The target is the damage-inducible protein DinB from an Armatimonadota bacterium.

Target sequence: MNQAATPEYCRLMARYNAWVNTSLYAVCASLSEEERRRAFAVHFQSVHGTLNHLLYGDLAWLGRFMGEPYAIISLTQELYGDFEELRQERKETDSAIMDWADSITEERLGETLTYRSNVDGVTRTLAVGILAAHFFNHQTHHRGQLTTLLALLGKEPPITDIPWMPGQFLTAL

Starting nanobody, numbered straight along the chain rather than by an antibody scheme: QVQLVESGGGLVQVGGSLRLSCVVSGSVPPFNTMGWYRQAPGKRREMVADIRAFGKTDYAGSVKGRFTISRDNAKKTSYLQMNNVKPEDTGVYYCRLKHSKEYWGQGTQVTVSS

Computed backbone of the complex, before any changes:
């Protein structure tokens, strides 16, 4: 089998995503609204902006995997201005990611998916397994930016190492 | 803004079949859960079936094997296929859509006659 991701990898990373997001959002909730919105010289400007982009990326890819592309106006679109609404949508989206990961098969991961990039408008066709790997890689990339912003605001980021996942998540694989 | 409209209710003979539909209008998040609940007179509203965006279903034990929930995401519609109905299936059937918020229809009456 020469696929970039396996169903087991998808299930692991979906559960890691749900777990680590819960920890990250708890730290973000301890910030004031001004602190969450404080501008930094980064692409998404703030904690709130980075959280919105993480959600944006997940919704965009889930839409493609489902065959119902999510409508996007801008890469920097603020999906939710209210932090608690954003947090609730994160929870719902994490549940949907786990459902997707539980439904995925080796056959589906070997199939191709054609999509139009929101970055450059170019239509691409790639194996679903490659796109699934990118899906989780995109999350990790921007969570790294988030933990840096939290540190700059004087907050200790939570533990993000996959091996720290509670055992119940690891045994569900 | 979000409205749920049930249809397909009515009178059905014991052992018969009935198909309920629920059409959602308005702007809703794409990764919602659609479902059906029912309420008999004097009883609390109970879950009948749920279907998640990626097709995972869940059923009340009393309807497993007899009822099938499905959804058409393009039409924003859920369906409840009720087969081999029993007198205890009589009640008002409510469509439910759940995301961060939940939305309910006004209900459609199903009456199972002997």
């Amino acid at each position: 089998m020469n696929q970039a991701a396996t169903p087991e990898y998808c299930r692991l990373m979906a559960r890691y995503n749900a777990w680590v997001n819960t920890s990250l959002y708890a730290v973000c909730a301890s910030l004031s609204e001004e602190e969450r919105r404080r501008a930094f010289a980064v692409h998404f400007q703030s904690v709130h902006g980075t959280l919105n982009h993480l959600l944006y990326g997940d919704l965009a890819w889930l839409g493609r995997f489902m065959g119902e592309p999510y409508a996007i106006i801008s890469l920097t679109q603020e999906l939710y201005g209210d932090f608690e609404e954003l947090r609730q949508e994160r929870k719902e989206t994490d549940s949907a990611i786990m459902d997707w990961a539980d439904s995925i098969t080796e056959e589906r991961l070997g199939e191709t998916l054609t999509y139009r990039s929101n970055v450059d408008g170019v239509t691409r066709t790639l194996a679903v397994g490659i796109l699934a790997a990118h899906f989780f890689n995109h999350q990790t990339h921007h969570r790294g930016q988030l933990t840096t912003l939290l540190a700059l605001l004087g907050k200790e980021p939570p533990i993000t190492d996959i091996p720290w996942m509670p055992g119940q998540f690891l045994t569900a694989l | 803004q979000v409205q749920l409209v049930e249809s397909g209710g009515g009178l059905v003979q014991v052992g018969g079949s009935l198909r309920l539909s629920c059409v959602v209008s308005g702007s809703v998040p794409p990764f919602n859960t659609m479902g059906w609940y029912r309420q008999a007179p004097g009883k609390r509203r109970e879950m009948v079936a749920d279907i998640r965006a990626f097709g995972k279903t869940d059923y009340a034990g009393s309807v497993k094997g007899r009822f099938t929930i499905s959804r058409d995401n393009a039409k924003k519609t859920s369906y409840l296929q009720m087969n081999n109905v029993k007198p205890e299936d009589t009640g008002v059937y409510y469509c439910r859509l759940k995301h961060s918020k939940e939305y309910w229809g006004q209900g459609t009456q199903v009456t199972v006659s002997s």

Every structure here is computed, and every effect comes from comparing predicted interfaces, not from a measurement.

We begin with R52D, in the binder's CDR2. R52 forms a hydrogen bond to the target's S95 and lies against D99, with which it makes a salt bridge. Does R52D leave the nanobody predicted to bind better or worse than the starting design?

Worse, and the model can no longer place the binder with confidence. Aspartate is much shorter than arginine and opposite in charge, so it probably trades an attraction to D99 for a repulsion. We keep R52.

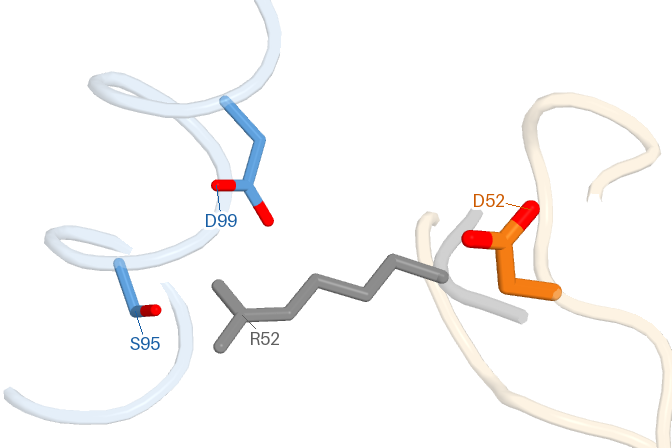
R52D beside the target's S95 and D99, with the old side chain in gray, the new one in orange and target residues in blue. Only one of the repeated predictions is pictured each time, with dashes for its possible hydrogen bonds; the discussion ignores those that don't recur across predictions.

Now take F31E in CDR1 together with K56R in CDR2. F31 rests on the target's L59, L62, M66 and A96, a nonpolar patch formed by helices, while K56 only grazes D99. Does this pair improve predicted binding, or is it a liability?

It's a liability, and no reliable pose emerges. Pressing a charged glutamate onto a greasy patch is the likelier problem, since swapping lysine for arginine preserves the charge at a marginal contact. Still, this round cannot separate the two, and neither is kept.

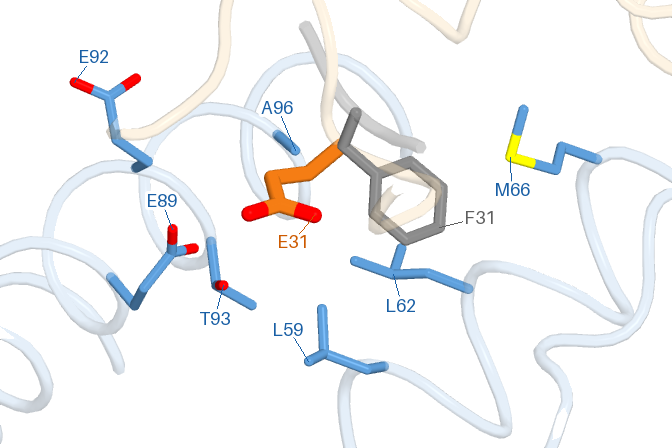
F31E, with target residues including L59, L62, M66 and A96.

Consider F31L paired with S100L in CDR3. F31 sits on that same nonpolar patch, and the binder's small S100 touches the target's Q88. Is the nanobody predicted to bind better with leucine at both positions?

Yes, better. L31 holds on to L62, M66 and A96 but not L59, and L100 extends along Q88, E89 and E92. Elsewhere, the binder's P30 picks up M66, while its H99 stops leaning on E92. Glutamine and glutamate have nonpolar stems beneath their polar tips, which may give L100 a surface to lie on. We cannot divide the credit, and both substitutions go forward in what becomes the current lead.

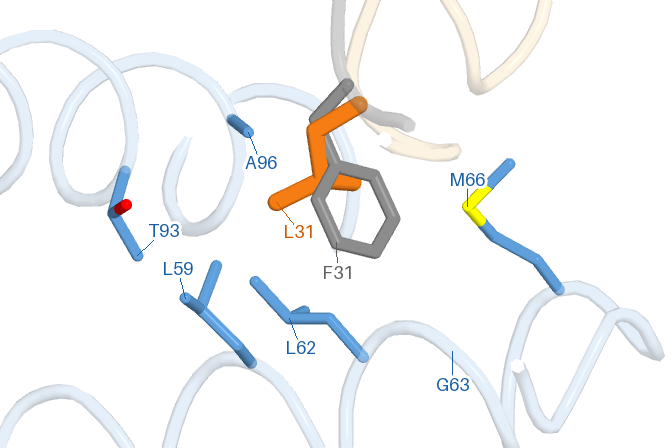
F31L, with target residues including L59, L62, M66 and A96.

Next comes F54L, in CDR2. The ring of F54 nestles against the target's L62, M66, D99 and W100. Is predicted binding gained or reduced?

Reduced, and sharply, with no trustworthy arrangement of the two proteins. Leucine is hydrophobic too, so greasiness alone does not seem to be enough. This spot probably needs the breadth of a flat aromatic ring to fill the space beside M66 and W100. F54 stays.

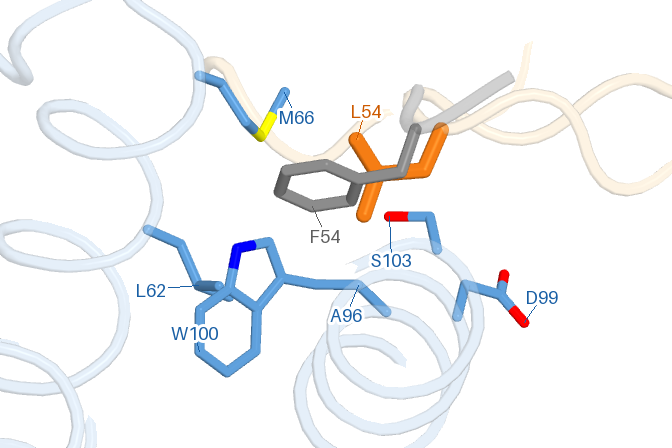
F54L among target residues including L62, M66, D99 and W100.

What about V28M, in CDR1? V28 has no consistent contact with the target. Tell me whether methionine leaves predicted binding better or worse than in the current lead.

Worse. M28 finds no lasting contact either, but its neighbors shift: L31 gains the target's L59 and T93, and P30 loses M66. The substitution may alter how the loop sits, though the contacts do not really explain the decline. We keep valine.

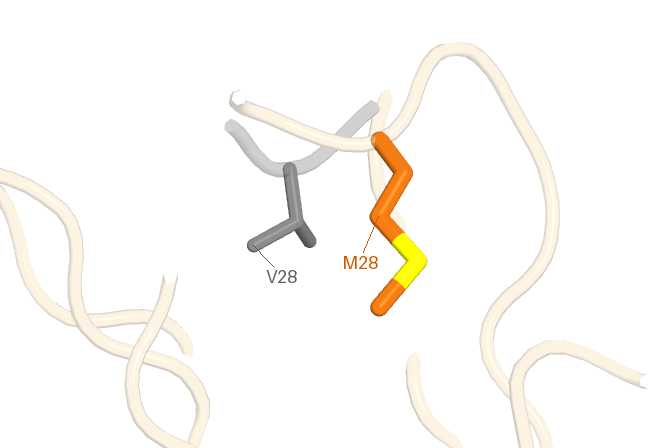
V28M, with no target residue near enough to be drawn.

Turn to K98Y, in CDR3. K98 made a salt bridge with the target's E92 in the starting design, but in the current lead it has no steady partner. Should we expect tyrosine to improve binding, or to be a liability?

Neither; the prediction is about neutral. Y98 merely brushes Q88 and E92, and the neighboring H99 gives up its packing against E89. Position 98 appears to lie at the margin, where even a large ring adds little. The current lead keeps its lysine.

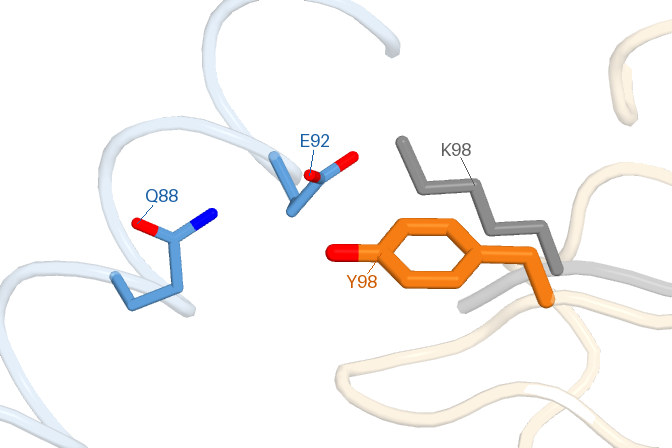
K98Y near the target's Q88 and E92.

This round tries L100I. The binder's L100 lies along the target's Q88, E89 and E92. Does the modelled nanobody bind better with isoleucine?

No, worse. I100 retains Q88 and E89 but loses E92, and the return of the salt bridge between K98 and E92 does not make up the difference. Isoleucine has the same atoms as leucine but branches closer to the backbone, which probably fits this helical surface less well. L100 remains.

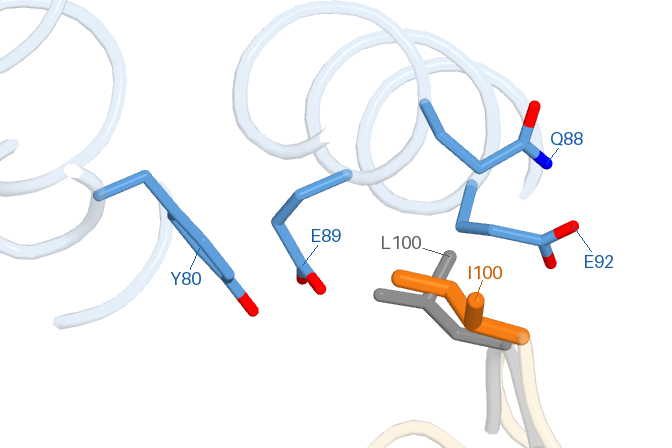
L100I, with the target's Y80, Q88, E89 and E92.

Back in CDR1, we have P30L. P30 touches the target's M66 and, in a nearby loop, Y70. Does the prediction show binding gained or reduced?

Gained. L30 keeps both contacts and reaches L59 and G63 as well. Beside it, L31 now meets L59 and T93, and in CDR3, H99 settles against E92 again. Glycine has no side chain, so G63 likely leaves a hollow that leucine can reach and the compact proline cannot. Removing proline may also let the loop adjust. P30L joins F31L and S100L in the current lead.

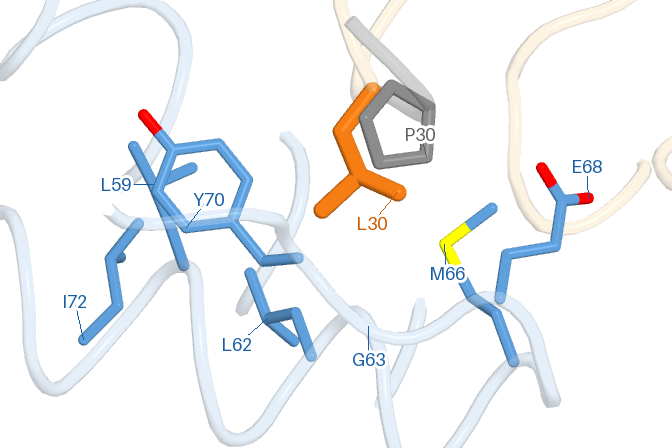
P30L, with target residues including L59, G63, M66 and Y70.

Suppose we combine L31K with L100G. L31 now contacts the target's L59, L62, T93 and A96, and L100 contacts Q88 and E92. Compared with the current lead, is this variant expected to bind better or worse?

Far worse, and its position on the target becomes uncertain. Lysine brings a charge to a mostly nonpolar patch, as glutamate did earlier, and glycine removes the side chain that lay on Q88 and E92. Either could be responsible, and both leucines stay.

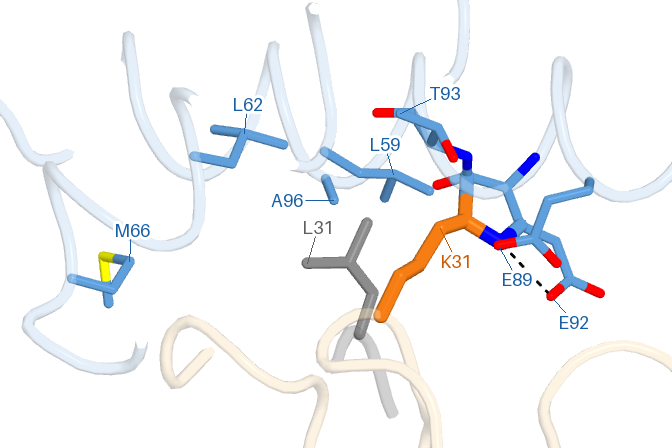
L31K, with target residues including L59, L62, T93 and A96.

Now let L31F and F54L exchange a leucine and a phenylalanine between two loops. L31 touches the target's L59, L62, T93 and A96, while F54 touches L62, M66, D99 and W100. Is the exchange a predicted improvement or a liability?

A severe liability, with no dependable pose. F54L was already very damaging alone, and a ring at position 31 does not rescue it. Although both residues border L62, they seem to need their own shapes. The current lead is unchanged.

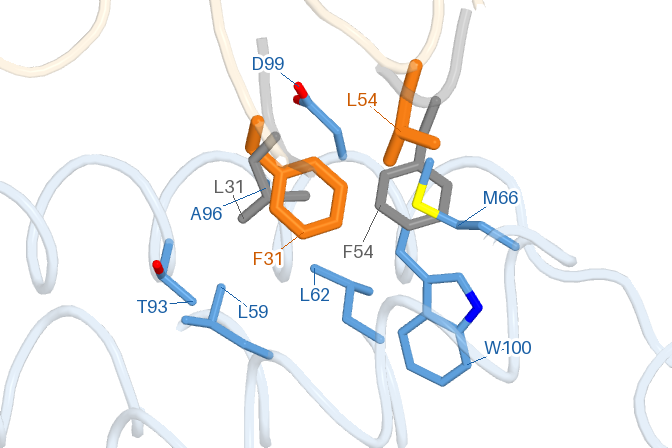
L31F and F54L, with target residues including L59, L62, M66, A96 and W100.

We return to CDR2 for R52Q. The arginine still has its hydrogen bond to the target's S95 and its salt bridge with D99. Is the nanobody computed to bind better with glutamine?

No, much worse, and the model cannot settle on a docking position. Glutamine can form hydrogen bonds, but it is shorter and uncharged. This suggests that avoiding a negative charge near D99 is not enough, and that arginine's positive charge, its reach or both are needed. R52 is retained.

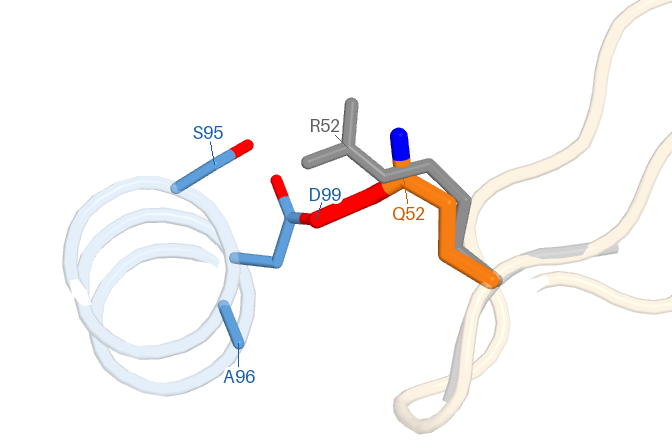
R52Q beside the target's S95, A96 and D99.

Take F54L with L100V. F54 is the ring against the target's L62, M66, D99 and W100, and L100 rests on Q88 and E92. Is modelled binding gained or reduced?

Greatly reduced, again without a convincing pose. Valine is shorter than leucine and branches near the backbone like isoleucine, so it may contribute. But F54L could account for the result by itself, and we learn little about valine. Neither substitution is adopted.

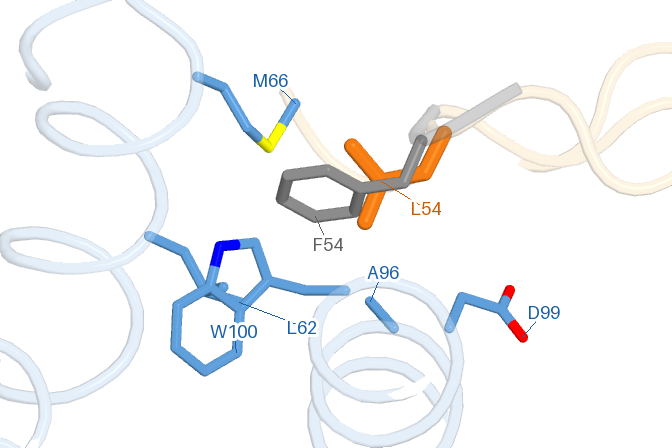
F54L, with the target's L62, M66, A96, D99 and W100.

Here is R52N with L100R. R52 engages the target's S95 and D99, and L100 lies on Q88 and E92, in an acidic stretch of helix. Tell me whether this pair should bind better or worse than the current lead, by prediction.

Far worse, and the binder's placement is left in doubt. Asparagine, like glutamine, cannot form the salt bridge with D99, which is probably enough to explain the drop. An arginine at 100 might pair with the nearby glutamates, but any such benefit is hidden here. We discard both.

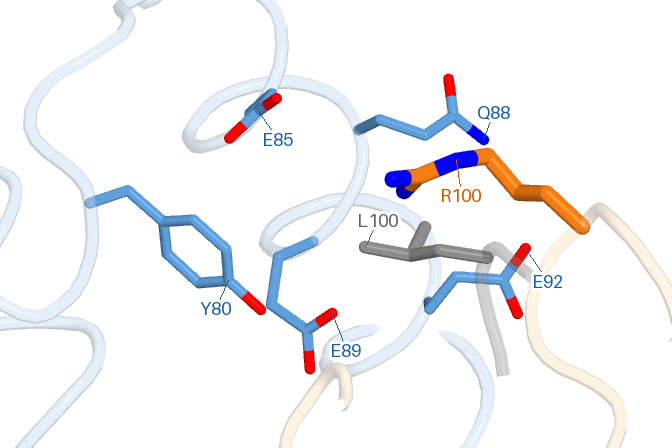
L100R, with the target's Y80, E85, Q88, E89 and E92.

What happens with L31F on its own? It restores the starting residue, now next to L30, in place of a leucine that touches the target's L59, L62, T93 and A96. Does it improve computed binding, or is it a liability?

It's a large liability. F31 recovers its original contacts with L59, L62, M66 and A96, but the binder's L30 loses L59, G63 and Y70. The bulkier ring seems to crowd its neighbor out of position. A residue can look well packed and still cost the interface more than it supplies. L31 stays.

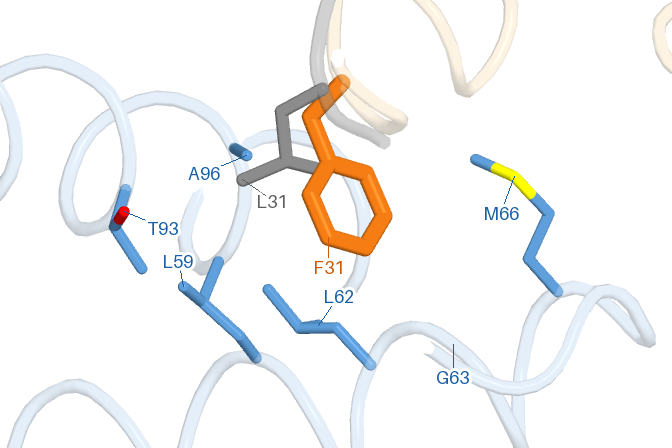
L31F, with target residues including L59, L62, G63, M66 and A96.

Consider two conservative substitutions, L31I and R52K. L31 spans the target's L59, L62, T93 and A96, and R52 links to S95 and D99. Is the nanobody expected to bind better with this pair?

No, worse. I31 touches only A96, and K52 preserves the salt bridge with D99 but drops the hydrogen bond to S95. The binder's H99 also stops packing against E89. Isoleucine's branching may keep it from spanning the patch, and lysine lacks arginine's broad hydrogen-bonding tip, though we cannot say which matters more. Neither is carried forward.

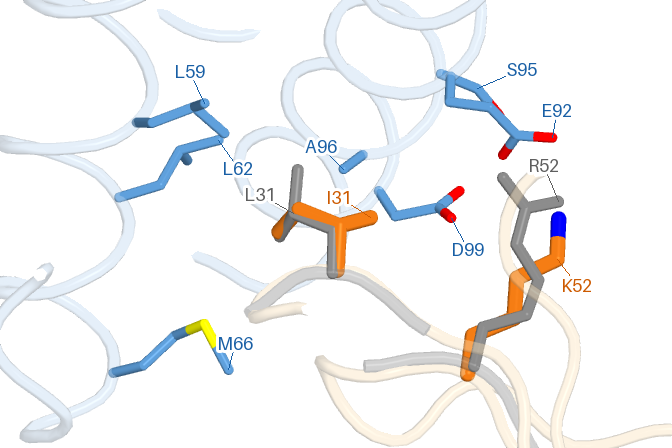
L31I and R52K, with target residues including L59, L62, S95, A96 and D99.

The best design overall therefore carries P30L, F31L and S100L. It is predicted to bind far better than the starting nanobody, although confidence in its modelled interface is only moderate.

Final sequence: QVQLVESGGGLVQVGGSLRLSCVVSGSVPLLNTMGWYRQAPGKRREMVADIRAFGKTDYAGSVKGRFTISRDNAKKTSYLQMNNVKPEDTGVYYCRLKHLKEYWGQGTQVTVSS

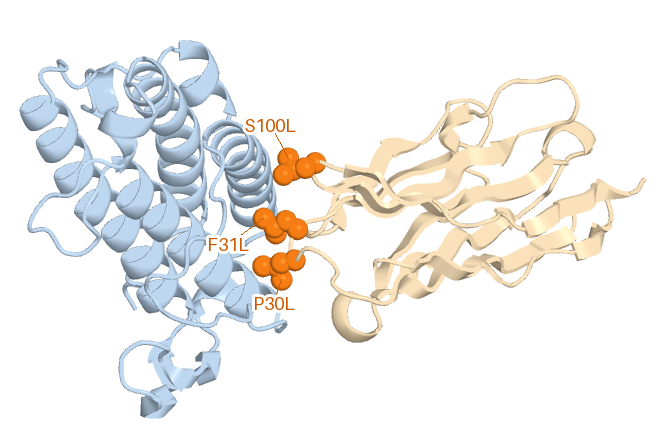
The whole final complex, with the target in pale blue, the binder in pale orange and the side chains that differ from the start as orange spheres.

So what does this target want from a binder? The predictions favor closely fitted hydrophobic side chains on its nonpolar helical patch. That means leucine at binder position 30 against L59, G63, M66 and Y70, leucine at 31 against L59, L62, T93 and A96, and phenylalanine at 54 against L62, M66 and W100. Beside the patch, they favor arginine at 52, which engages both S95 and D99. In CDR3, leucine at 100 suits Q88 and E92, while H99, never varied here, hydrogen-bonds to E89. The framework's N73, also untested, touches the target's E68.

The predictions argue against removing the positive charge at 52, replacing the ring at 54 with leucine, putting phenylalanine at 31 beside L30, and using isoleucine at 100 or methionine at 28. Charged residues or isoleucine at 31 also look unfavorable, though they were tried only in pairs. Across this surface, the shape of a side chain appears to matter as much as its being hydrophobic.